Minibinder design against a Microbacterium tetratricopeptide repeat protein

The target is a tetratricopeptide repeat protein from Microbacterium, possibly a single domain of it.

Target sequence: MGQTVAALRPLLEKHPNDARVLFEVADAFDVSGEPALARIYYRRALDNGASGDLRRRCLLQLSATLSTLGLPAESGEAIAQAREEFPQSVAVGAFAALSLPAEGRRDAAIGSLIMLLTDLVTAEELVRYKPELRATAEYLISLDLATDR

Starting binder sequence: SDRAEELLREAMKRLREASRNPDENVDGLIIGVVAMLVIALKAPGYEELREALRKTNPEAAEIVEEILEAED

Predicted starting complex, target first:
Amino acid sequence: MGQTVAALRPLLEKHPNDARVLFEVADAFDVSGEPALARIYYRRALDNGASGDLRRRCLLQLSATLSTLGLPAESGEAIAQAREEFPQSVAVGAFAALSLPAEGRRDAAIGSLIMLLTDLVTAEELVRYKPELRATAEYLISLDLATDR
Amino acid sequence: SDRAEELLREAMKRLREASRNPDENVDGLIIGVVAMLVIALKAPGYEELREALRKTNPEAAEIVEEILEAED
Repeated sequence: MGQTVAALRPLLEKHPNDARVLFEVADAFDVSGEPALARIYYRRALDNGASGDLRRRCLLQLSATLSTLGLPAESGEAIAQAREEFPQSVAVGAFAALSLPAEGRRDAAIGSLIMLLTDLVTAEELVRYKPELRATAEYLISLDLATDR
Repeated sequence: SDRAEELLREAMKRLREASRNPDENVDGLIIGVVAMLVIALKAPGYEELREALRKTNPEAAEIVEEILEAED
């Protein structure tokens, strides 16, 4: 997981089309500050059949890498696909929300995170405030949609 | 505010790091981050969320208390 590209090279040579190996190589490039190369290997992992939890993680890391590369449209496509395929994933919802500030949509990010909280929290002390929190979240989200800038 | 933007940046950093580890449970991390944002923004119900956070995640609660004190 935290291995370097050099450490992973023998495994990549032995299994050049294994989706998990490709993902680990992509992650290593990302951590080492090589997002352009990370992007290539994340896409190869997806093209070579990354599925289930690996696919979810790959889509999420790819979206963050694309945002770092200044490619917000492609980042948004990766997030949208992750949301379609993994609609119950809290991590996908959080990545989607936390990608919004880089697009200037800070209020929508906060509103989306509050919405996630209302879905996750079961503590009795908070249940009665869920409608107010949802209303606040919806209001914050609507502010960004009203300002088409 | 600058506080909210700092929390969002740190939250993204931590979420990325946690999501690299397949064994990591990110639900608790996300709940903690969002709770800190709700408390810092003093959204409806924040006082009760504050007390609930102290019981369930004392480290996050301490961070929130420091943030709230720094704004005074």

All structures here are computer models, and every effect on binding is predicted from them rather than measured.

Trial 1 mutates Arg20 to Gln in the binder's first helix, and predicted affinity falls relative to the starting design. The mutation replaces a positive side chain with a shorter, neutral one. Neither version settles into a reliable placement on the target, so no contacts are available to explain the difference. The starting design remains the incumbent, meaning the best design so far.

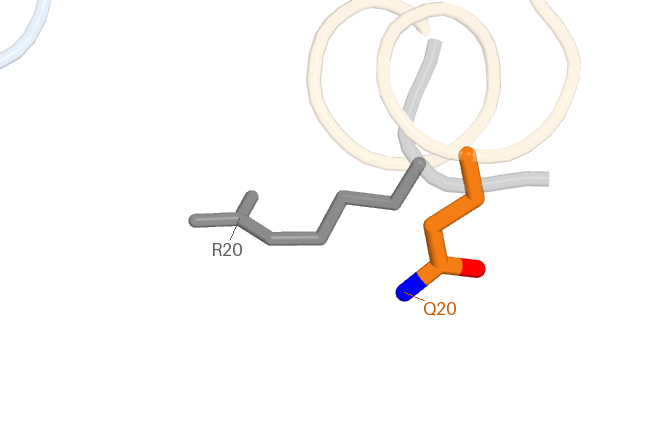
Arg20 to Gln, with the old binder laid onto the new pose and no target residue near enough to draw; close-ups show the old side chain in gray, the new in orange and target residues in blue. Only one of the repeated predictions is pictured each time, with dashes for its possible hydrogen bonds; some don't hold up in repeat predictions, and the text doesn't count them.

Trial 2 mutates Ala43 to Ile, in the loop after the binder's second helix. Think of it as a predicted upgrade to binding. With alanine the model cannot place the binder with any certainty, whereas with isoleucine a defined complex appears, in which the new side chain rests against target Thr136. The larger, branched hydrocarbon plausibly provides a foothold that a methyl group cannot reach. This variant becomes the incumbent.

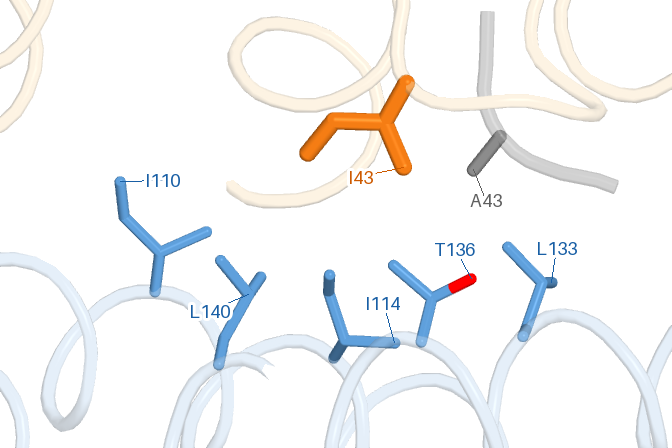
Ala43 to Ile, with target Ile110, Ile114, Leu133, Thr136 and Leu140.

Trial 3 mutates Ile30 to Trp in the second helix, and the model suggests that this strongly disfavors complex formation. The isoleucine sits against a nonpolar patch made of target Val90, Ala94 and Leu120. With tryptophan, the binder no longer docks convincingly. The indole ring is hydrophobic too, but it is probably too large or the wrong shape for this space. Ile30 stays.

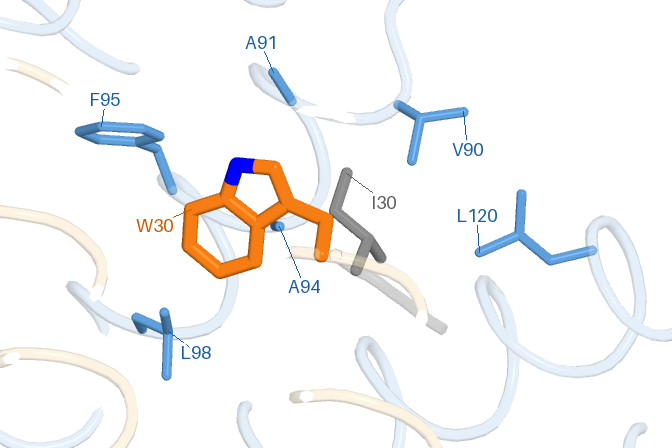
Ile30 to Trp, with target Val90, Ala91, Ala94, Phe95, Leu98 and Leu120.

Trial 4 mutates Ile30 to Leu, and the variant behaves as a compromised binder in the prediction. The fit against target Val90, Ala94 and Leu120 again gives way to an uncertain placement, although the penalty is smaller than for tryptophan. Leucine has the same volume as isoleucine but branches one carbon farther from the backbone. Together the two trials suggest that this patch selects for shape as well as hydrophobicity, and the incumbent keeps its isoleucine.

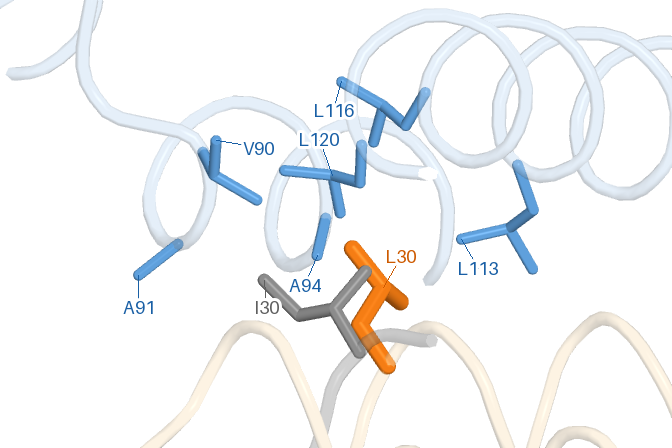
Ile30 to Leu, with target Val90, Ala91, Ala94, Leu113, Leu116 and Leu120.

Trial 5 mutates Val38 to Ala, farther along the second helix, and as a result predicted affinity is lost. The valine lies against target Ile114, while the alanine variant has no dependable bound arrangement. Removing two methyl groups presumably takes away nonpolar packing that helps to seat the helix. Val38 is retained.

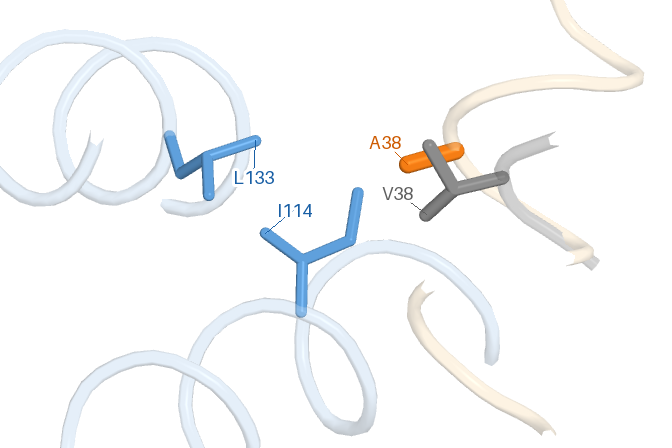
Val38 to Ala, with target Ile114 and Leu133.

Trial 6 mutates Val26 to Leu near the start of the second helix, which counts as an upgrade to modelled binding. Both side chains only graze target Ala91, so the local contact explains little. The differences are in the binder's first helix, where Ser19 gains a hydrogen bond to target Gln61 and Leu8 shifts from target Arg106 to target Leu98. Meanwhile binder Arg16 leaves target Phe95, and binder Arg20 loses a backbone hydrogen bond to target Arg57. Leucine may act indirectly by adjusting how the helices sit. Leu26 joins Ile43 in the new incumbent.

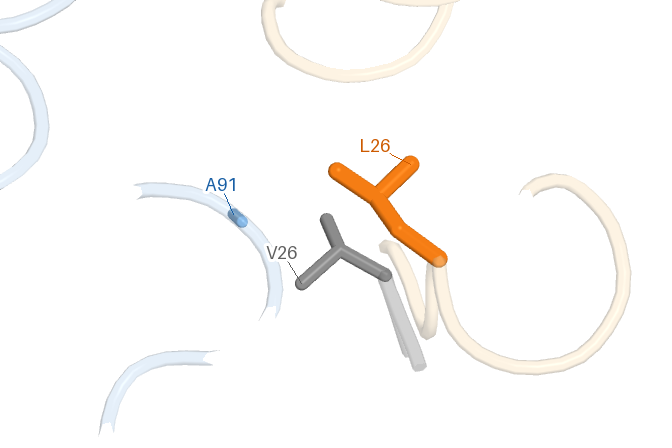
Val26 to Leu, with target Ala91.

Trial 7 mutates Arg20 to Tyr, which likely disfavors complex formation according to the model. In the incumbent, the arginine forms salt bridges with target Asp27 and Asp30 and lies against target Val31 and Gln61. Tyrosine stays engaged: it contacts target Asp27 and Gln61, hydrogen bonds to target Asp30 and Gln61, and makes a backbone hydrogen bond to target Arg57. These neutral interactions apparently cannot replace a positive charge beside two carboxylates, a reading that also fits the glutamine result. Arg20 stays.

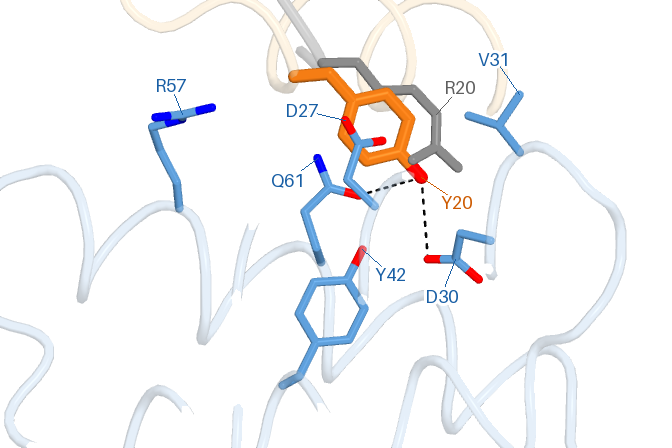
Arg20 to Tyr, with target Asp27, Asp30, Val31, Tyr42, Arg57 and Gln61.

Trial 8 mutates the binder's own Asp27 to Glu in the second helix, and the variant is predicted to bind about as well as the incumbent. Either side chain leans on target Leu120, so the extra methylene preserves both the charge and the contact. Elsewhere, binder Pro44 picks up target Glu132 while binder Leu8 lets go of target Leu98. The mutation is not carried forward.

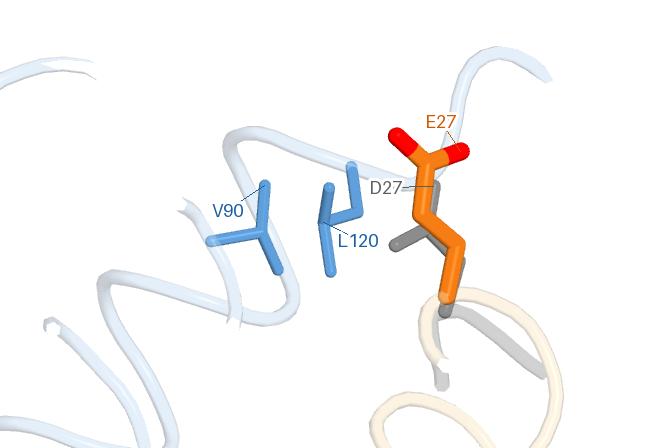
Binder Asp27 to Glu, with target Val90 and Leu120.

Trial 9 mutates Glu48 to Ala in the third helix, and predicted affinity is neither gained nor lost. Alanine still touches target Tyr129, which suggests that this contact does not need the carboxylate. Binder Lys55 gains a salt bridge with target Glu125, binder Leu8 reaches target Arg106, and binder Arg20 recovers its backbone hydrogen bond to target Arg57, all without net benefit. The incumbent stands.

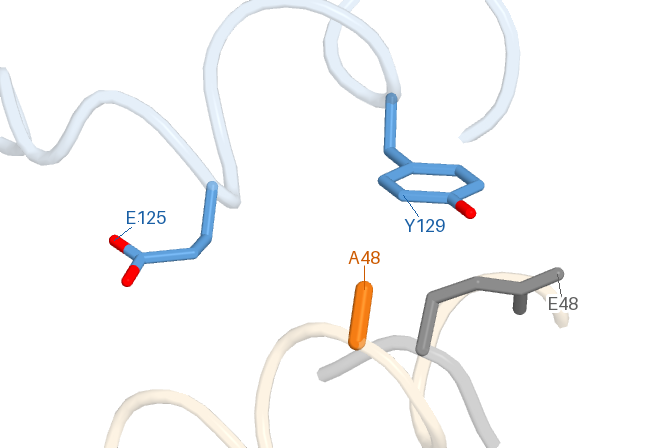
Glu48 to Ala, with target Glu125 and Tyr129.

Trial 10 mutates Ile31 to Trp in the second helix, and it is best read as a downgrade to predicted binding. Isoleucine nestles against target Leu117 and Leu120. Tryptophan keeps the first of these but gives up the second, reaching target Val121 and Leu126 instead, and binder Arg20 gains the backbone hydrogen bond to target Arg57. A compact aliphatic side chain seems to suit this leucine-rich surface better than a broad, flat ring, despite the ring's longer reach. Ile31 is kept.

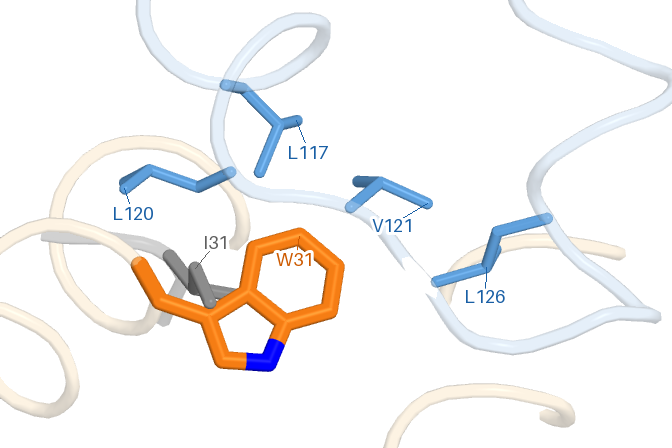
Ile31 to Trp, with target Leu117, Leu120, Val121 and Leu126.

Trial 11 mutates Ala4 to Glu near the beginning of the first helix, and this is expected to disfavor complex formation. Alanine simply abuts target Arg106, whereas glutamate forms a salt bridge with it and also touches target Ile110. Binder Leu8 moves from target Leu98 to target Arg106. The contacts do not clearly explain the loss, although placing a carboxylate beside a hydrophobic residue may cost more than the ion pair returns. Ala4 stays.

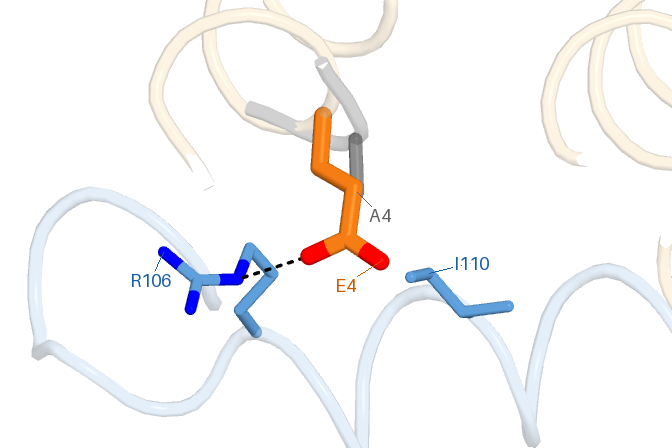
Ala4 to Glu, with target Arg106 and Ile110.

Trial 12 mutates Met36 to Gly in the second helix, and the variant behaves as a greatly improved binder in the model. Neither residue makes lasting contact with the target. The neighboring binder Leu37, however, now meets target Ile110, and binder Leu8 trades target Leu98 for target Arg106. Glycine usually destabilizes a helix, but removing the long methionine may let the binder repack and bring Leu37 to the surface it needs. That is only an inference, and the same Leu8 shift accompanied the loss in trial 11. Gly36 joins Leu26 and Ile43 in the incumbent.

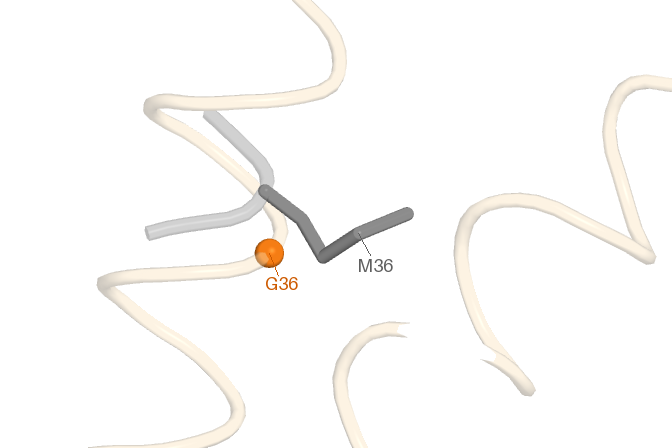
Met36 to Gly, with no target residue near enough to draw.

Trial 13 mutates Glu6 to Arg in the first helix, with essentially no resulting change in computed affinity. Neither side chain engages the target consistently, which probably explains why reversing the charge matters so little. Binder Leu8 loses its contact with target Ala109 at no evident cost. Glu6 remains.

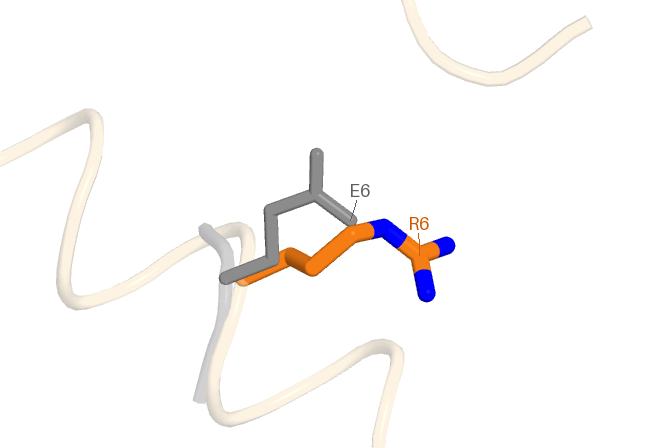
Glu6 to Arg, with no target residue near enough to draw.

Trial 14 mutates Ala35 to Gly in the second helix. Think of this as a neutral mutation for predicted binding. Both residues just brush target Leu117, and in the third helix binder Ala52 loses touch with target Leu126. The methyl group appears to contribute little, and the benefit of glycine at position 36 does not extend to its neighbor. The incumbent keeps Ala35.

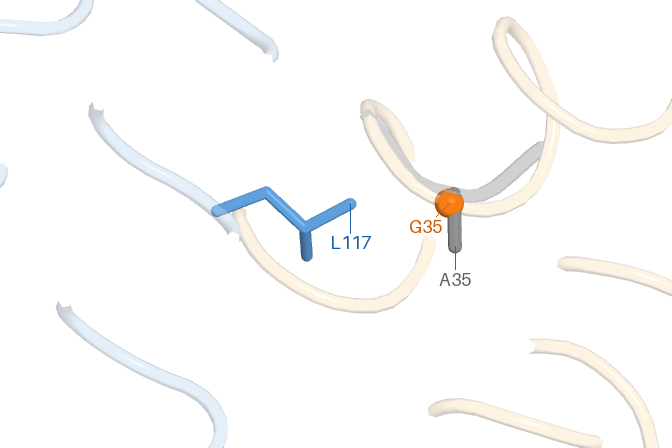
Ala35 to Gly, with target Leu117.

Trial 15 mutates Ser19 to Glu near the end of the first helix, which likely leaves the modelled tendency to form a complex unaffected. Serine hydrogen bonds to target Gln61 and lies against target Phe95. Glutamate keeps the Phe95 contact but exchanges the Gln61 bond for a salt bridge with target Arg56 and a backbone hydrogen bond to target Arg57. Binder Arg16 also gains contact with target Phe95. One polar arrangement seems to substitute evenly for the other, and Ser19 stays.

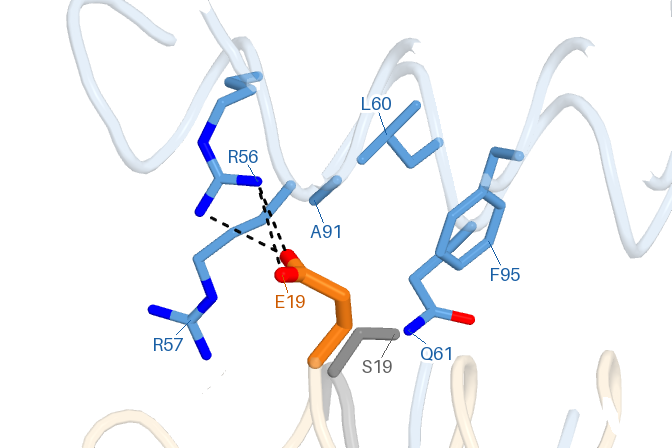
Ser19 to Glu, with target Arg56, Arg57, Leu60, Gln61, Ala91 and Phe95.

Trial 16 mutates Glu48 to Thr, giving a variant whose predicted binding is on a par with the incumbent's. Threonine rests on target Tyr129 just as glutamate does, while binder Leu8 loses its contact with target Arg106. With alanine also tolerated, this position appears to need neither charge nor length. Glu48 is left in place.

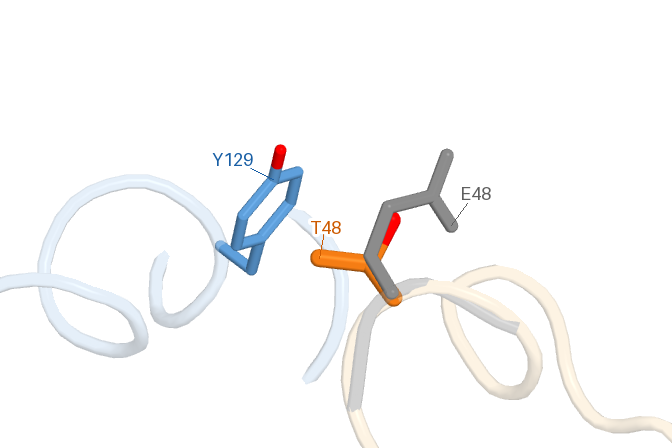
Glu48 to Thr, with target Tyr129.

Trial 17 mutates Ile43 to Leu, and expected affinity neither rises nor falls appreciably. In the current incumbent, the isoleucine touches target Ile114 as well as Thr136. Leucine holds only the Thr136 contact, and binder Thr56 gains one with target Glu125. Unlike position 30, this loop position seems to accept either branching pattern, provided the side chain is large enough to reach the target. Ile43 stays.

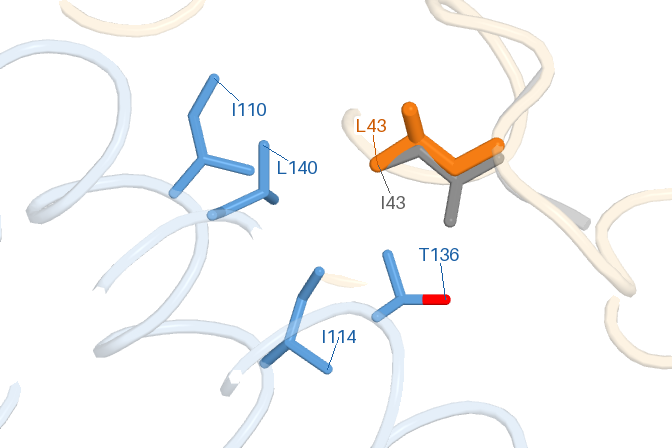
Ile43 to Leu, with target Ile110, Ile114, Thr136 and Leu140.

Trial 18 mutates Arg20 to Asp, a severe downgrade to predicted binding. The salt bridges to target Asp27 and Asp30 disappear along with the packing on target Val31, and the new carboxylate sits close to the like charge of target Asp27. It does hydrogen bond to target Gln61, but binder Arg16 loses its bond to that residue's backbone. Glutamine and tyrosine only remove the positive charge, while aspartate reverses it, which plausibly accounts for the larger penalty. Arg20 is retained.

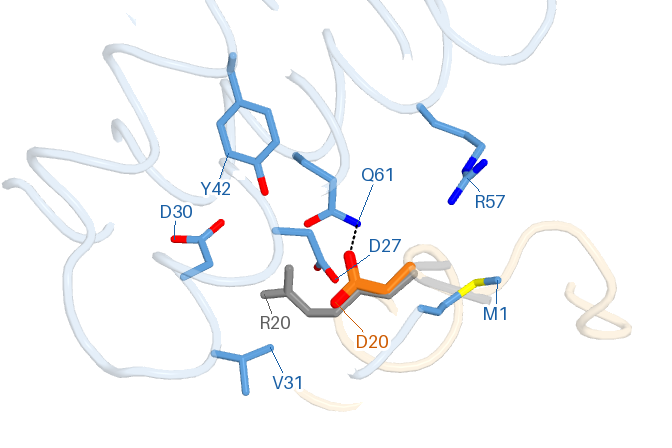
Arg20 to Asp, with target Asp27, Asp30, Val31, Tyr42, Arg57 and Gln61.

Trial 19 mutates Pro44 to Met in the loop after the second helix, and this is predicted to disfavor complex formation sharply. Proline makes only glancing contact with target Glu132 and Leu133, yet with methionine the model can no longer position the binder reliably. Such light contacts hardly explain the loss. Proline restricts the backbone, so it may hold the loop in a shape that presents binder Ile43 to the target. Pro44 stays.

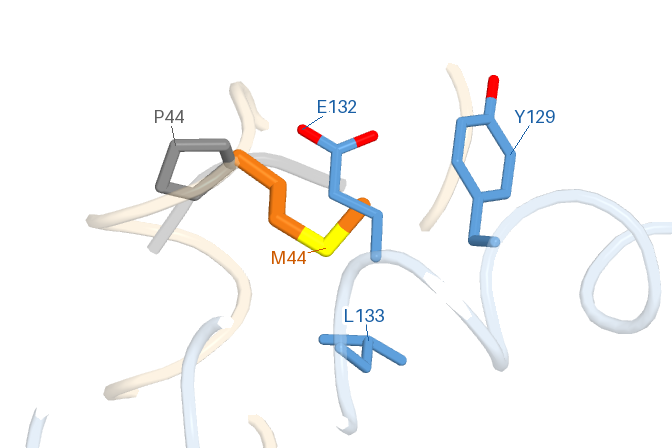
Pro44 to Met, with target Tyr129, Glu132 and Leu133.

The best design overall is the incumbent from trial 12, carrying Val26 to Leu, Met36 to Gly and Ala43 to Ile. It is predicted to bind far better than the starting design, and its interface is modelled with confidence.

Final binder sequence: SDRAEELLREAMKRLREASRNPDENLDGLIIGVVAGLVIALKIPGYEELREALRKTNPEAAEIVEEILEAED

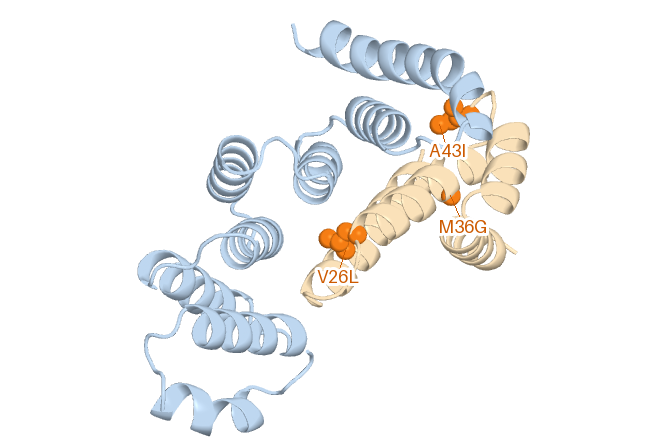
The whole final complex, with the target in pale blue, the binder in pale orange and the side chains that differ from the start as orange spheres.

For this target, the predictions favor a broad hydrophobic face of well-fitted aliphatic side chains. On the binder's second helix, Ile30 fits against target Val90, Ala94, Leu116 and Leu120, Ile31 against target Leu117, Leu120 and Val121, and Val38 against target Ile114. Binder Val34 and Leu37 extend this face over target Ile110, Leu113 and Leu117. Binder Leu8, Met12 and Leu15 between them cover target Phe95, Leu98 and Ile110, and binder Leu49 meets target Leu117 and Leu126, although none of these additional positions was mutated. The loop does best with isoleucine or leucine at binder position 43, beside target Thr136, followed by proline.

At the polar end, the predictions favor arginine at binder position 20, facing target Asp27 and Asp30, with the untested binder Arg16 also pairing with target Asp30 and bonding to target Gln61 and Thr65. Binder Leu26 and Gly36 are favored despite little or no direct contact, probably through their effect on the binder's shape. Binder positions 6, 19, 27, 35 and 48 tolerate the replacements tried. The changes to avoid in the binder are tryptophan at 30 or 31, leucine at 30, alanine at 38 or 43, glutamate at 4, methionine at 44, and loss of the positive charge at 20, above all to an acidic side chain.